Reshaping a minibinder against a Streptomyces family I36 peptidase inhibitor

The target is a peptidase inhibitor of family I36 from Streptomyces.

Target sequence: MFIRTEQVFELQGDLMDFARRASSAGVALGISASALVFSSAAPSNAAATADPCAGKSETYAIKTYTRNFQAVPLRCGTSTWGYRHIVAKHGFNDSQTANTVARGRQSFGFYYTNLNQCPPMTFKVVFNDGALGGTGVRPQGIITAYYQPGHITSIAHTKNPSAC

Starting binder sequence: SKAEKKLKKNFEKLAKKLEKLLKKEKKPKVRSLIKKVIKALKEVNVKDTAKYSLDLLSNTDSDEVEDKALDLREIMEDYASQ

The predicted pose of the binder on its target:
Amino acid sequence: MFIRTEQVFELQGDLMDFARRASSAGVALGISASALVFSSAAPSNAAATADPCAGKSETYAIKTYTRNFQAVPLRCGTSTWGYRHIVAKHGFNDSQTANTVARGRQSFGFYYTNLNQCPPMTFKVVFNDGALGGTGVRPQGIITAYYQPGHITSIAHTKNPSAC
Amino acid sequence: SKAEKKLKKNFEKLAKKLEKLLKKEKKPKVRSLIKKVIKALKEVNVKDTAKYSLDLLSNTDSDEVEDKALDLREIMEDYASQ
Repeated sequence: MFIRTEQVFELQGDLMDFARRASSAGVALGISASALVFSSAAPSNAAATADPCAGKSETYAIKTYTRNFQAVPLRCGTSTWGYRHIVAKHGFNDSQTANTVARGRQSFGFYYTNLNQCPPMTFKVVFNDGALGGTGVRPQGIITAYYQPGHITSIAHTKNPSAC
Repeated sequence: SKAEKKLKKNFEKLAKKLEKLLKKEKKPKVRSLIKKVIKALKEVNVKDTAKYSLDLLSNTDSDEVEDKALDLREIMEDYASQ
């Protein structure tokens, strides 16, 4: 979790950096080049790798799934939609999302897979193939993805068996 | 048609629930979207309902509003499968 303000290196971090760039150019100059070479233990990217959306805009697509040659991007989004929302609210299941986009049944604005398990569940992927409002980015892509109790049938959508 | 009557009945139920949630909602953008969804539900305008429910779902941080937006999409799926 990065709490901070980037502007700084608040004066103390700037001080460390200043010592090296007191030559203003420490920045461009010897310390930076050499330090980069010796900084093979640079800050771990483990957190960035674990969160592919760290530092990314809401429109950045971390993955693009495919259905019948159509691209279905999963964008970083915000706390209310996209990858950030899914991880925070539902948990992200990449293989199930990919399978449901590629091979699931399509309904009015979502794809779904009825899962053979006990109790029965359905995995749903809600998407928008139009523009993300106010940005011009198109398509918005996956809004949310989650498990729901029961199975969906094309005839009766009210069949939600709670048991096996 | 029976399917249209069922849709209208379910839309009216959802509109009433969203009206209650509108009273609690303070974020102007979300309030505007809830109002647009309610209007579309009362007009039984399936295309506008589908559009604004996606926008609402993308912008709400309320679990109750999200649940109703998802319920609405299930109702529209049932209608479209008739």

All structures and binding outcomes described here are computed predictions, not measurements.

Round 1 makes the substitution R73N in helix 4 of the binder, and the modelled interaction gets stronger. The arginine hydrogen bonds to the backbone of target F108, whereas the asparagine rests against target F110 and K124 and hydrogen bonds to the lysine. A short, neutral side chain probably suits this spot beside a positive charge, although contacts also change elsewhere, with binder E74 losing its salt bridge to that lysine. This design becomes the template, the best so far and the basis for further substitutions.

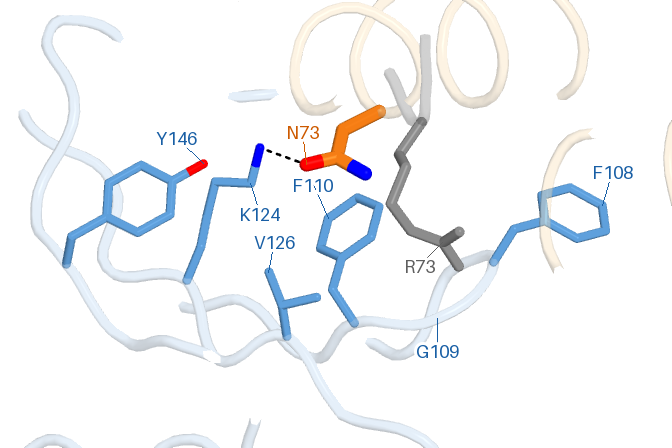
R73N near target F108, F110 and K124, with the old side chain in gray, the new one in orange and target residues in blue. The close-ups each come from a single predicted structure, whose polar contacts are dashed; the text counts only contacts that most of the models share.

Round 2 tries E66M in helix 4, which ranks far worse than the template. The glutamate forms a hydrogen bond with target H85 and a salt bridge with target K89. With methionine, the binder cannot be placed reliably on the target. The likely cause is that an uncharged, nonpolar side chain replaces neither interaction, and E66 stays.

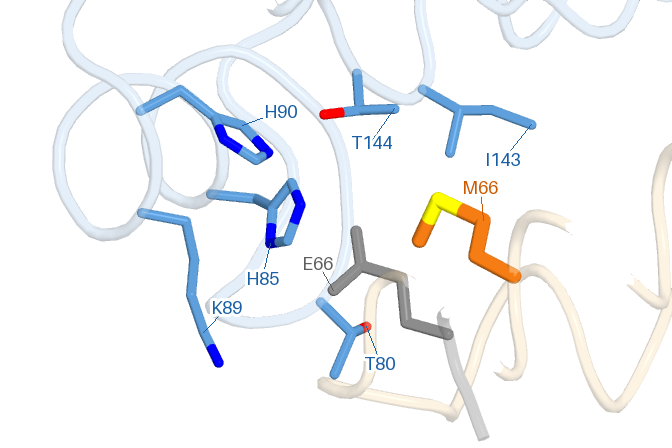
E66M beside target H85, K89 and H90.

In round 3, N59Y in helix 3 strengthens the modelled interaction. The asparagine only grazes target T80, but the tyrosine lies against target L132 and hydrogen bonds to the backbone of neighboring G133. Binder L57 also gains contact with target I143. Tyrosine seems to suit this target loop by offering both a ring for the leucine and a polar group for the backbone. N59Y is carried forward.

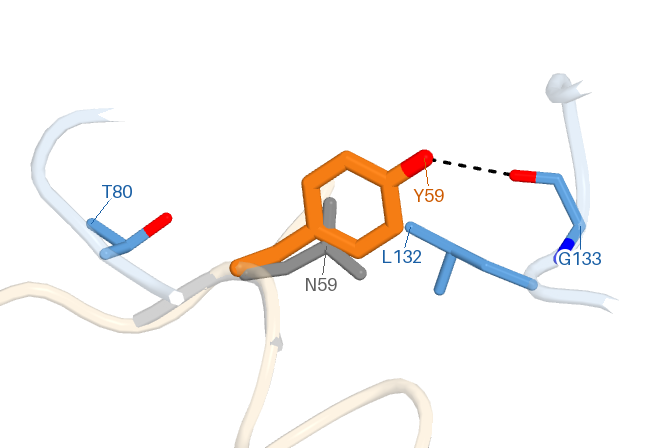
N59Y with target T80, L132 and G133.

Round 4 introduces L54F in helix 3, and the design ranks better. The leucine touches target N128 and I143, and the phenylalanine keeps both while reaching target G109, F110 and V126. Its broad ring plausibly covers these strands more fully. Elsewhere, binder L72 and M76 meet target F110, while binder L57 loses its contact with target I143. L54F joins the template.

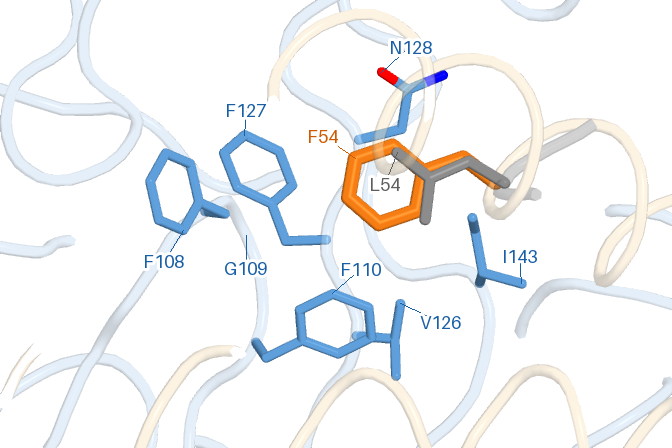
L54F among target G109, F110, V126, N128 and I143.

With A80W in helix 4, round 5 gives a weaker modelled interaction. The alanine sits at the fringe of target R105 and S107. The tryptophan leans on target F108, but binder F54 loses target F110 and V126, and binder L72 also parts from F110. The bulky ring may gain its contact at the expense of the fit nearby, so the template keeps alanine.

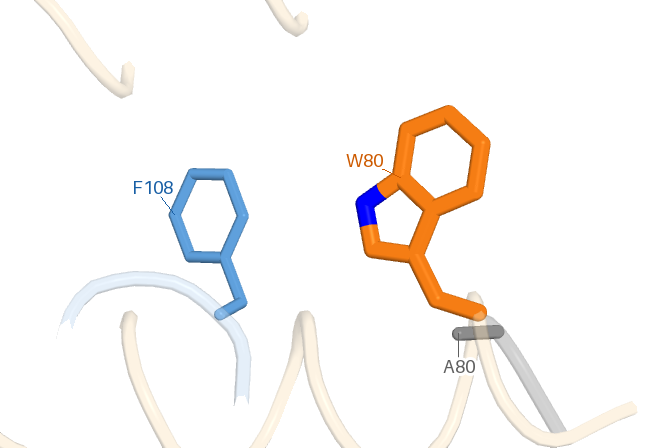
A80W and target F108, with the old binder laid onto the new pose.

Round 6 tests A69F, also in helix 4, and the result ranks better. The alanine has no lasting contact with the target, whereas the phenylalanine settles against target F108 and G109. Glycine has no side chain, which may leave room for a ring to lie close to the backbone. The binder shifts, bringing its A50, L57 and D61 against target F108, I143 and K89, respectively, while its F54 gives up target F110 and V126. The gain may therefore reflect the new seating as well as the ring itself. A69F is kept.

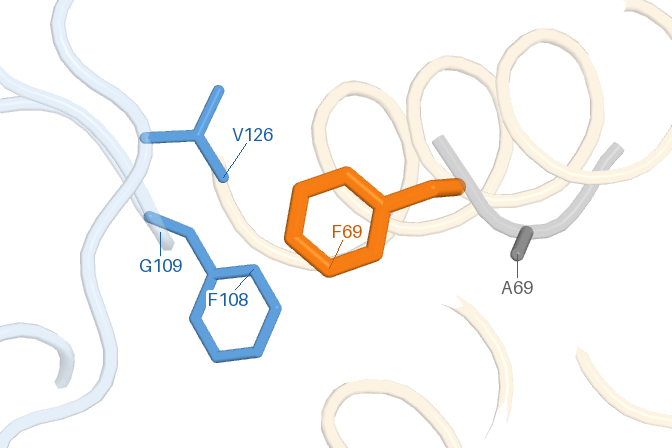
A69F near target F108, G109 and V126, with the old binder laid onto the new pose.

In round 7, L57A in helix 3 makes the modelled interaction much weaker. The leucine presses against target I143, while the alanine only brushes that residue and target T80. The binder moves, separating its D61 from target K89 and its F69 from target F108. Leucine's reach appears to provide a hydrophobic support that helps position other contacts, and L57 is retained.

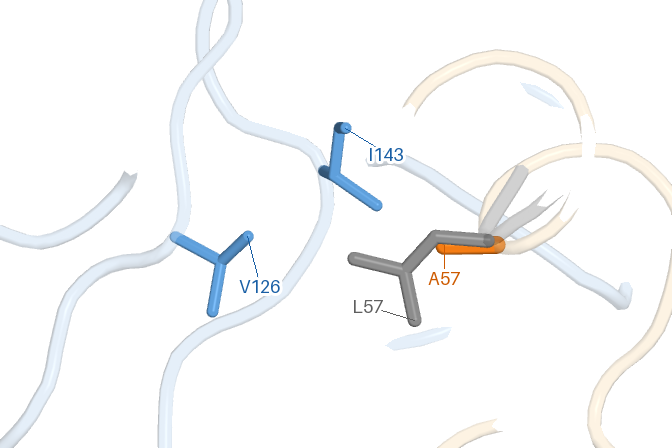
L57A beside target V126 and I143.

Round 8 applies F54L, restoring the starting residue, and ranks worse. The leucine still meets target N128 and I143 but misses target G109, which the phenylalanine reaches. A shift in pose brings binder F69 to target V126, evidently without making up the difference. As in round 4, the larger ring seems to fill this site better, and the template keeps F54.

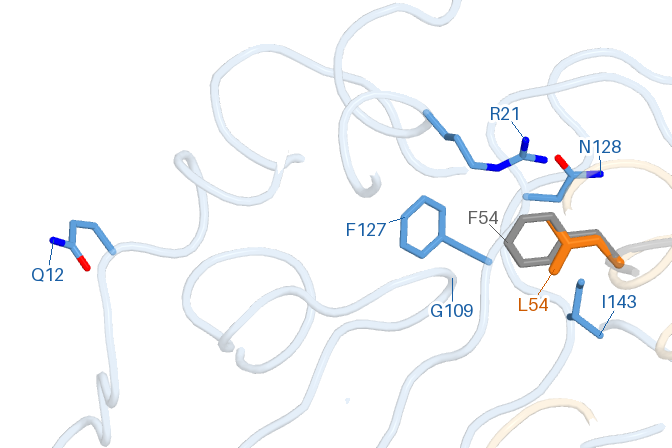
F54L with target G109, N128 and I143.

Round 9 places A3K in helix 1, and the ranking is essentially unchanged. Neither alanine nor lysine makes a persistent target contact here, which probably explains why the added length and charge matter so little. The substitution is not adopted.

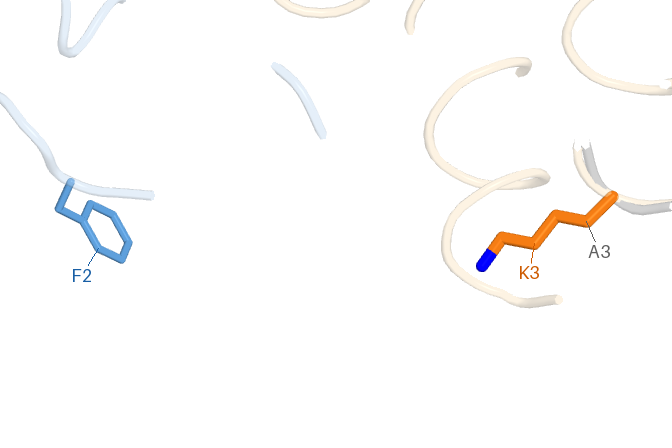
A3K shown with target F2.

For round 10 the substitution is F54N, and the modelled interaction gets far weaker. The phenylalanine lies across target G109, N128 and I143, while the asparagine variant yields no dependable pose. Phenylalanine thus ranks above leucine, and asparagine falls furthest, an order suggesting that the site rewards a large nonpolar surface. F54 again stays.

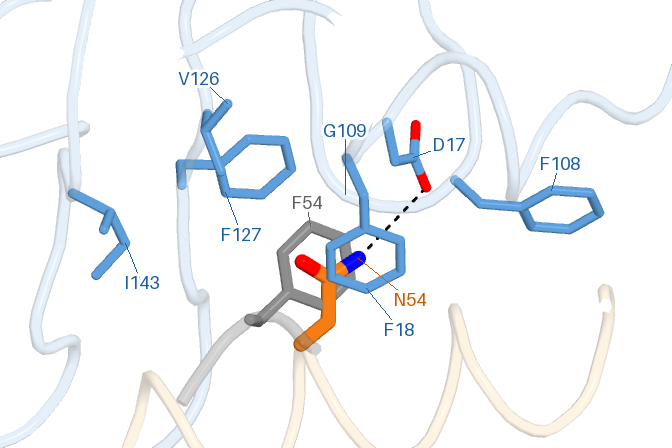
F54N near target G109, V126 and I143.

Round 11 makes M76Q in helix 4, and the design ranks far worse. Both side chains touch target F108, so the local contact alone does not explain the drop. A polar amide may be a poorer partner for an aromatic ring than methionine's thioether. Farther away, binder Y59 loses target L132 and binder D61 slips from its place against target K89. The methionine is kept.

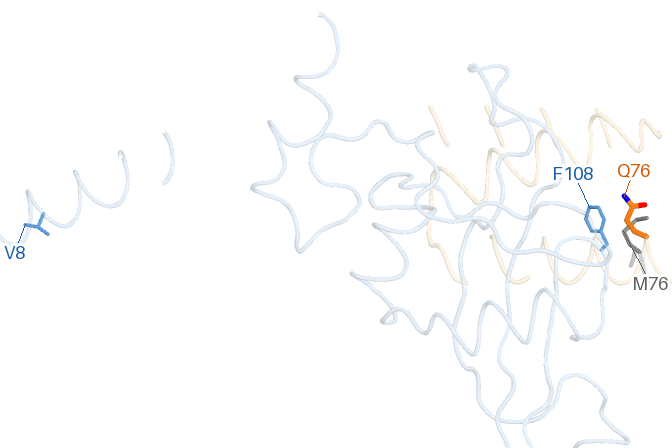
M76Q with target V8 and F108.

In round 12, E4D in helix 1 leaves the modelled interaction about as strong as before. The side chain shortens but keeps its charge, and neither version engages the target steadily. The contact between binder L57 and target I143 drops out at no evident cost, a caution against judging a design by any one contact. The template is unchanged.

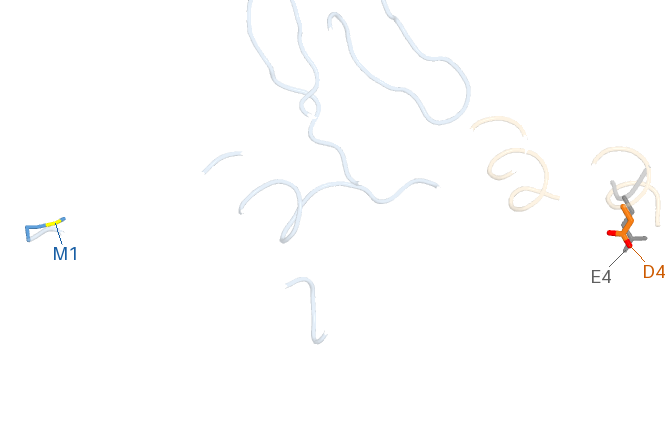
E4D shown with target M1.

Round 13 brings L72K into helix 4 and ranks much worse. The leucine sits against target F108. With lysine, the binder adopts a different pose in which the new side chain only skims target Q148 and P149. A charge is probably hard to accommodate among the nonpolar side chains surrounding target F108, so L72 remains.

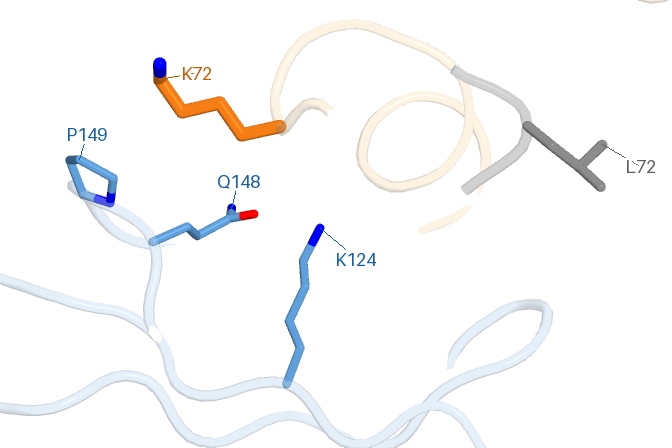
L72K with target K124, Q148 and P149, the old binder laid onto the new pose.

Round 14 tries D61M in the loop between helices 3 and 4, and the modelled interaction weakens sharply. The aspartate forms a salt bridge with target K89, whereas the methionine touches target H85 and T144. As the pose shifts, binder D55 loses its hydrogen bond to the backbone of target G133, and binder L57 and Y59 come away from target I143 and L132. The charge pair seems to anchor this end of the interface, and the template retains D61.

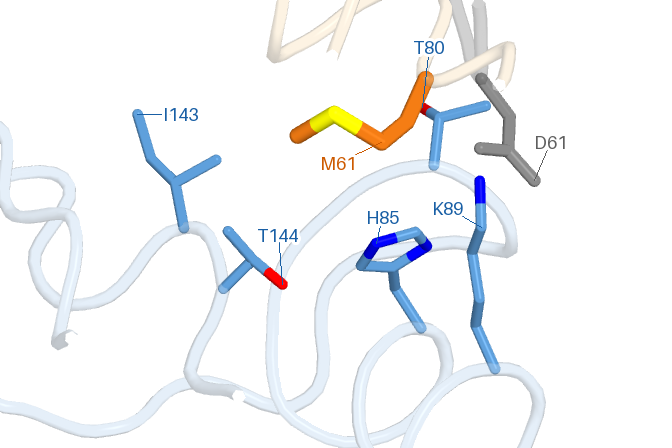
D61M near target H85, K89 and T144.

Round 15 tests N73E, which ranks far worse. In the current template, the asparagine hydrogen bonds to target S107 and the backbone of target F108, and touches target F110. The glutamate keeps the F110 contact and gains a salt bridge with target K124, but makes neither hydrogen bond. The binder shifts, and its F69 and E77 lose contacts along the same stretch. Since both arginine and glutamate rank below asparagine, a compact neutral amide probably matters more here than charge pairing. N73 stays.

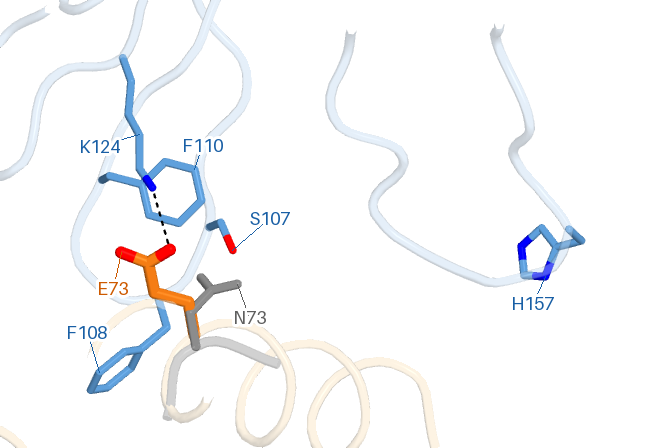
N73E among target S107, F108, F110 and K124.

The best design overall combines L54F, N59Y, A69F and R73N, and its modelled interaction is far stronger than that of the starting binder. Its interface is predicted with confidence.

Final binder sequence: SKAEKKLKKNFEKLAKKLEKLLKKEKKPKVRSLIKKVIKALKEVNVKDTAKYSFDLLSYTDSDEVEDKFLDLNEIMEDYASQ

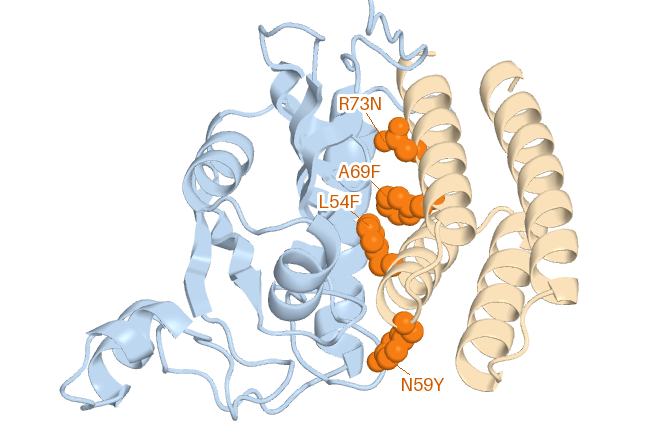
The whole final complex, with the target in pale blue, the binder in pale orange and side chains that differ from the start as orange spheres.

Against this target, the predictions favor two groups of nonpolar side chains. On binder helix 3, a large ring at position 54 covers target G109, N128 and I143, supported by leucine at 57. On helix 4, phenylalanine at 69, leucine at 72 and methionine at 76 gather around target F108.

Around these groups, the predictions favor specific polar partners: tyrosine at binder position 59 for the target loop at L132 and G133, aspartate at 61 for target K89, and asparagine at 73 for target S107 and the F108 backbone. Glutamate is preferred to methionine at 66, although that comparison precedes the shift in pose and E66 is not among the final contacts. Binder D55, S58 and E77 add modelled hydrogen bonds, but no substitution tests their importance.

The predictions disfavor smaller side chains at binder positions 54 and 57, polar or charged replacements at 54, 72 and 76, loss of the acid at 61, a long charged residue at 73 and tryptophan at 80. The substitutions at positions 3 and 4, which lack steady target contacts, make little predicted difference.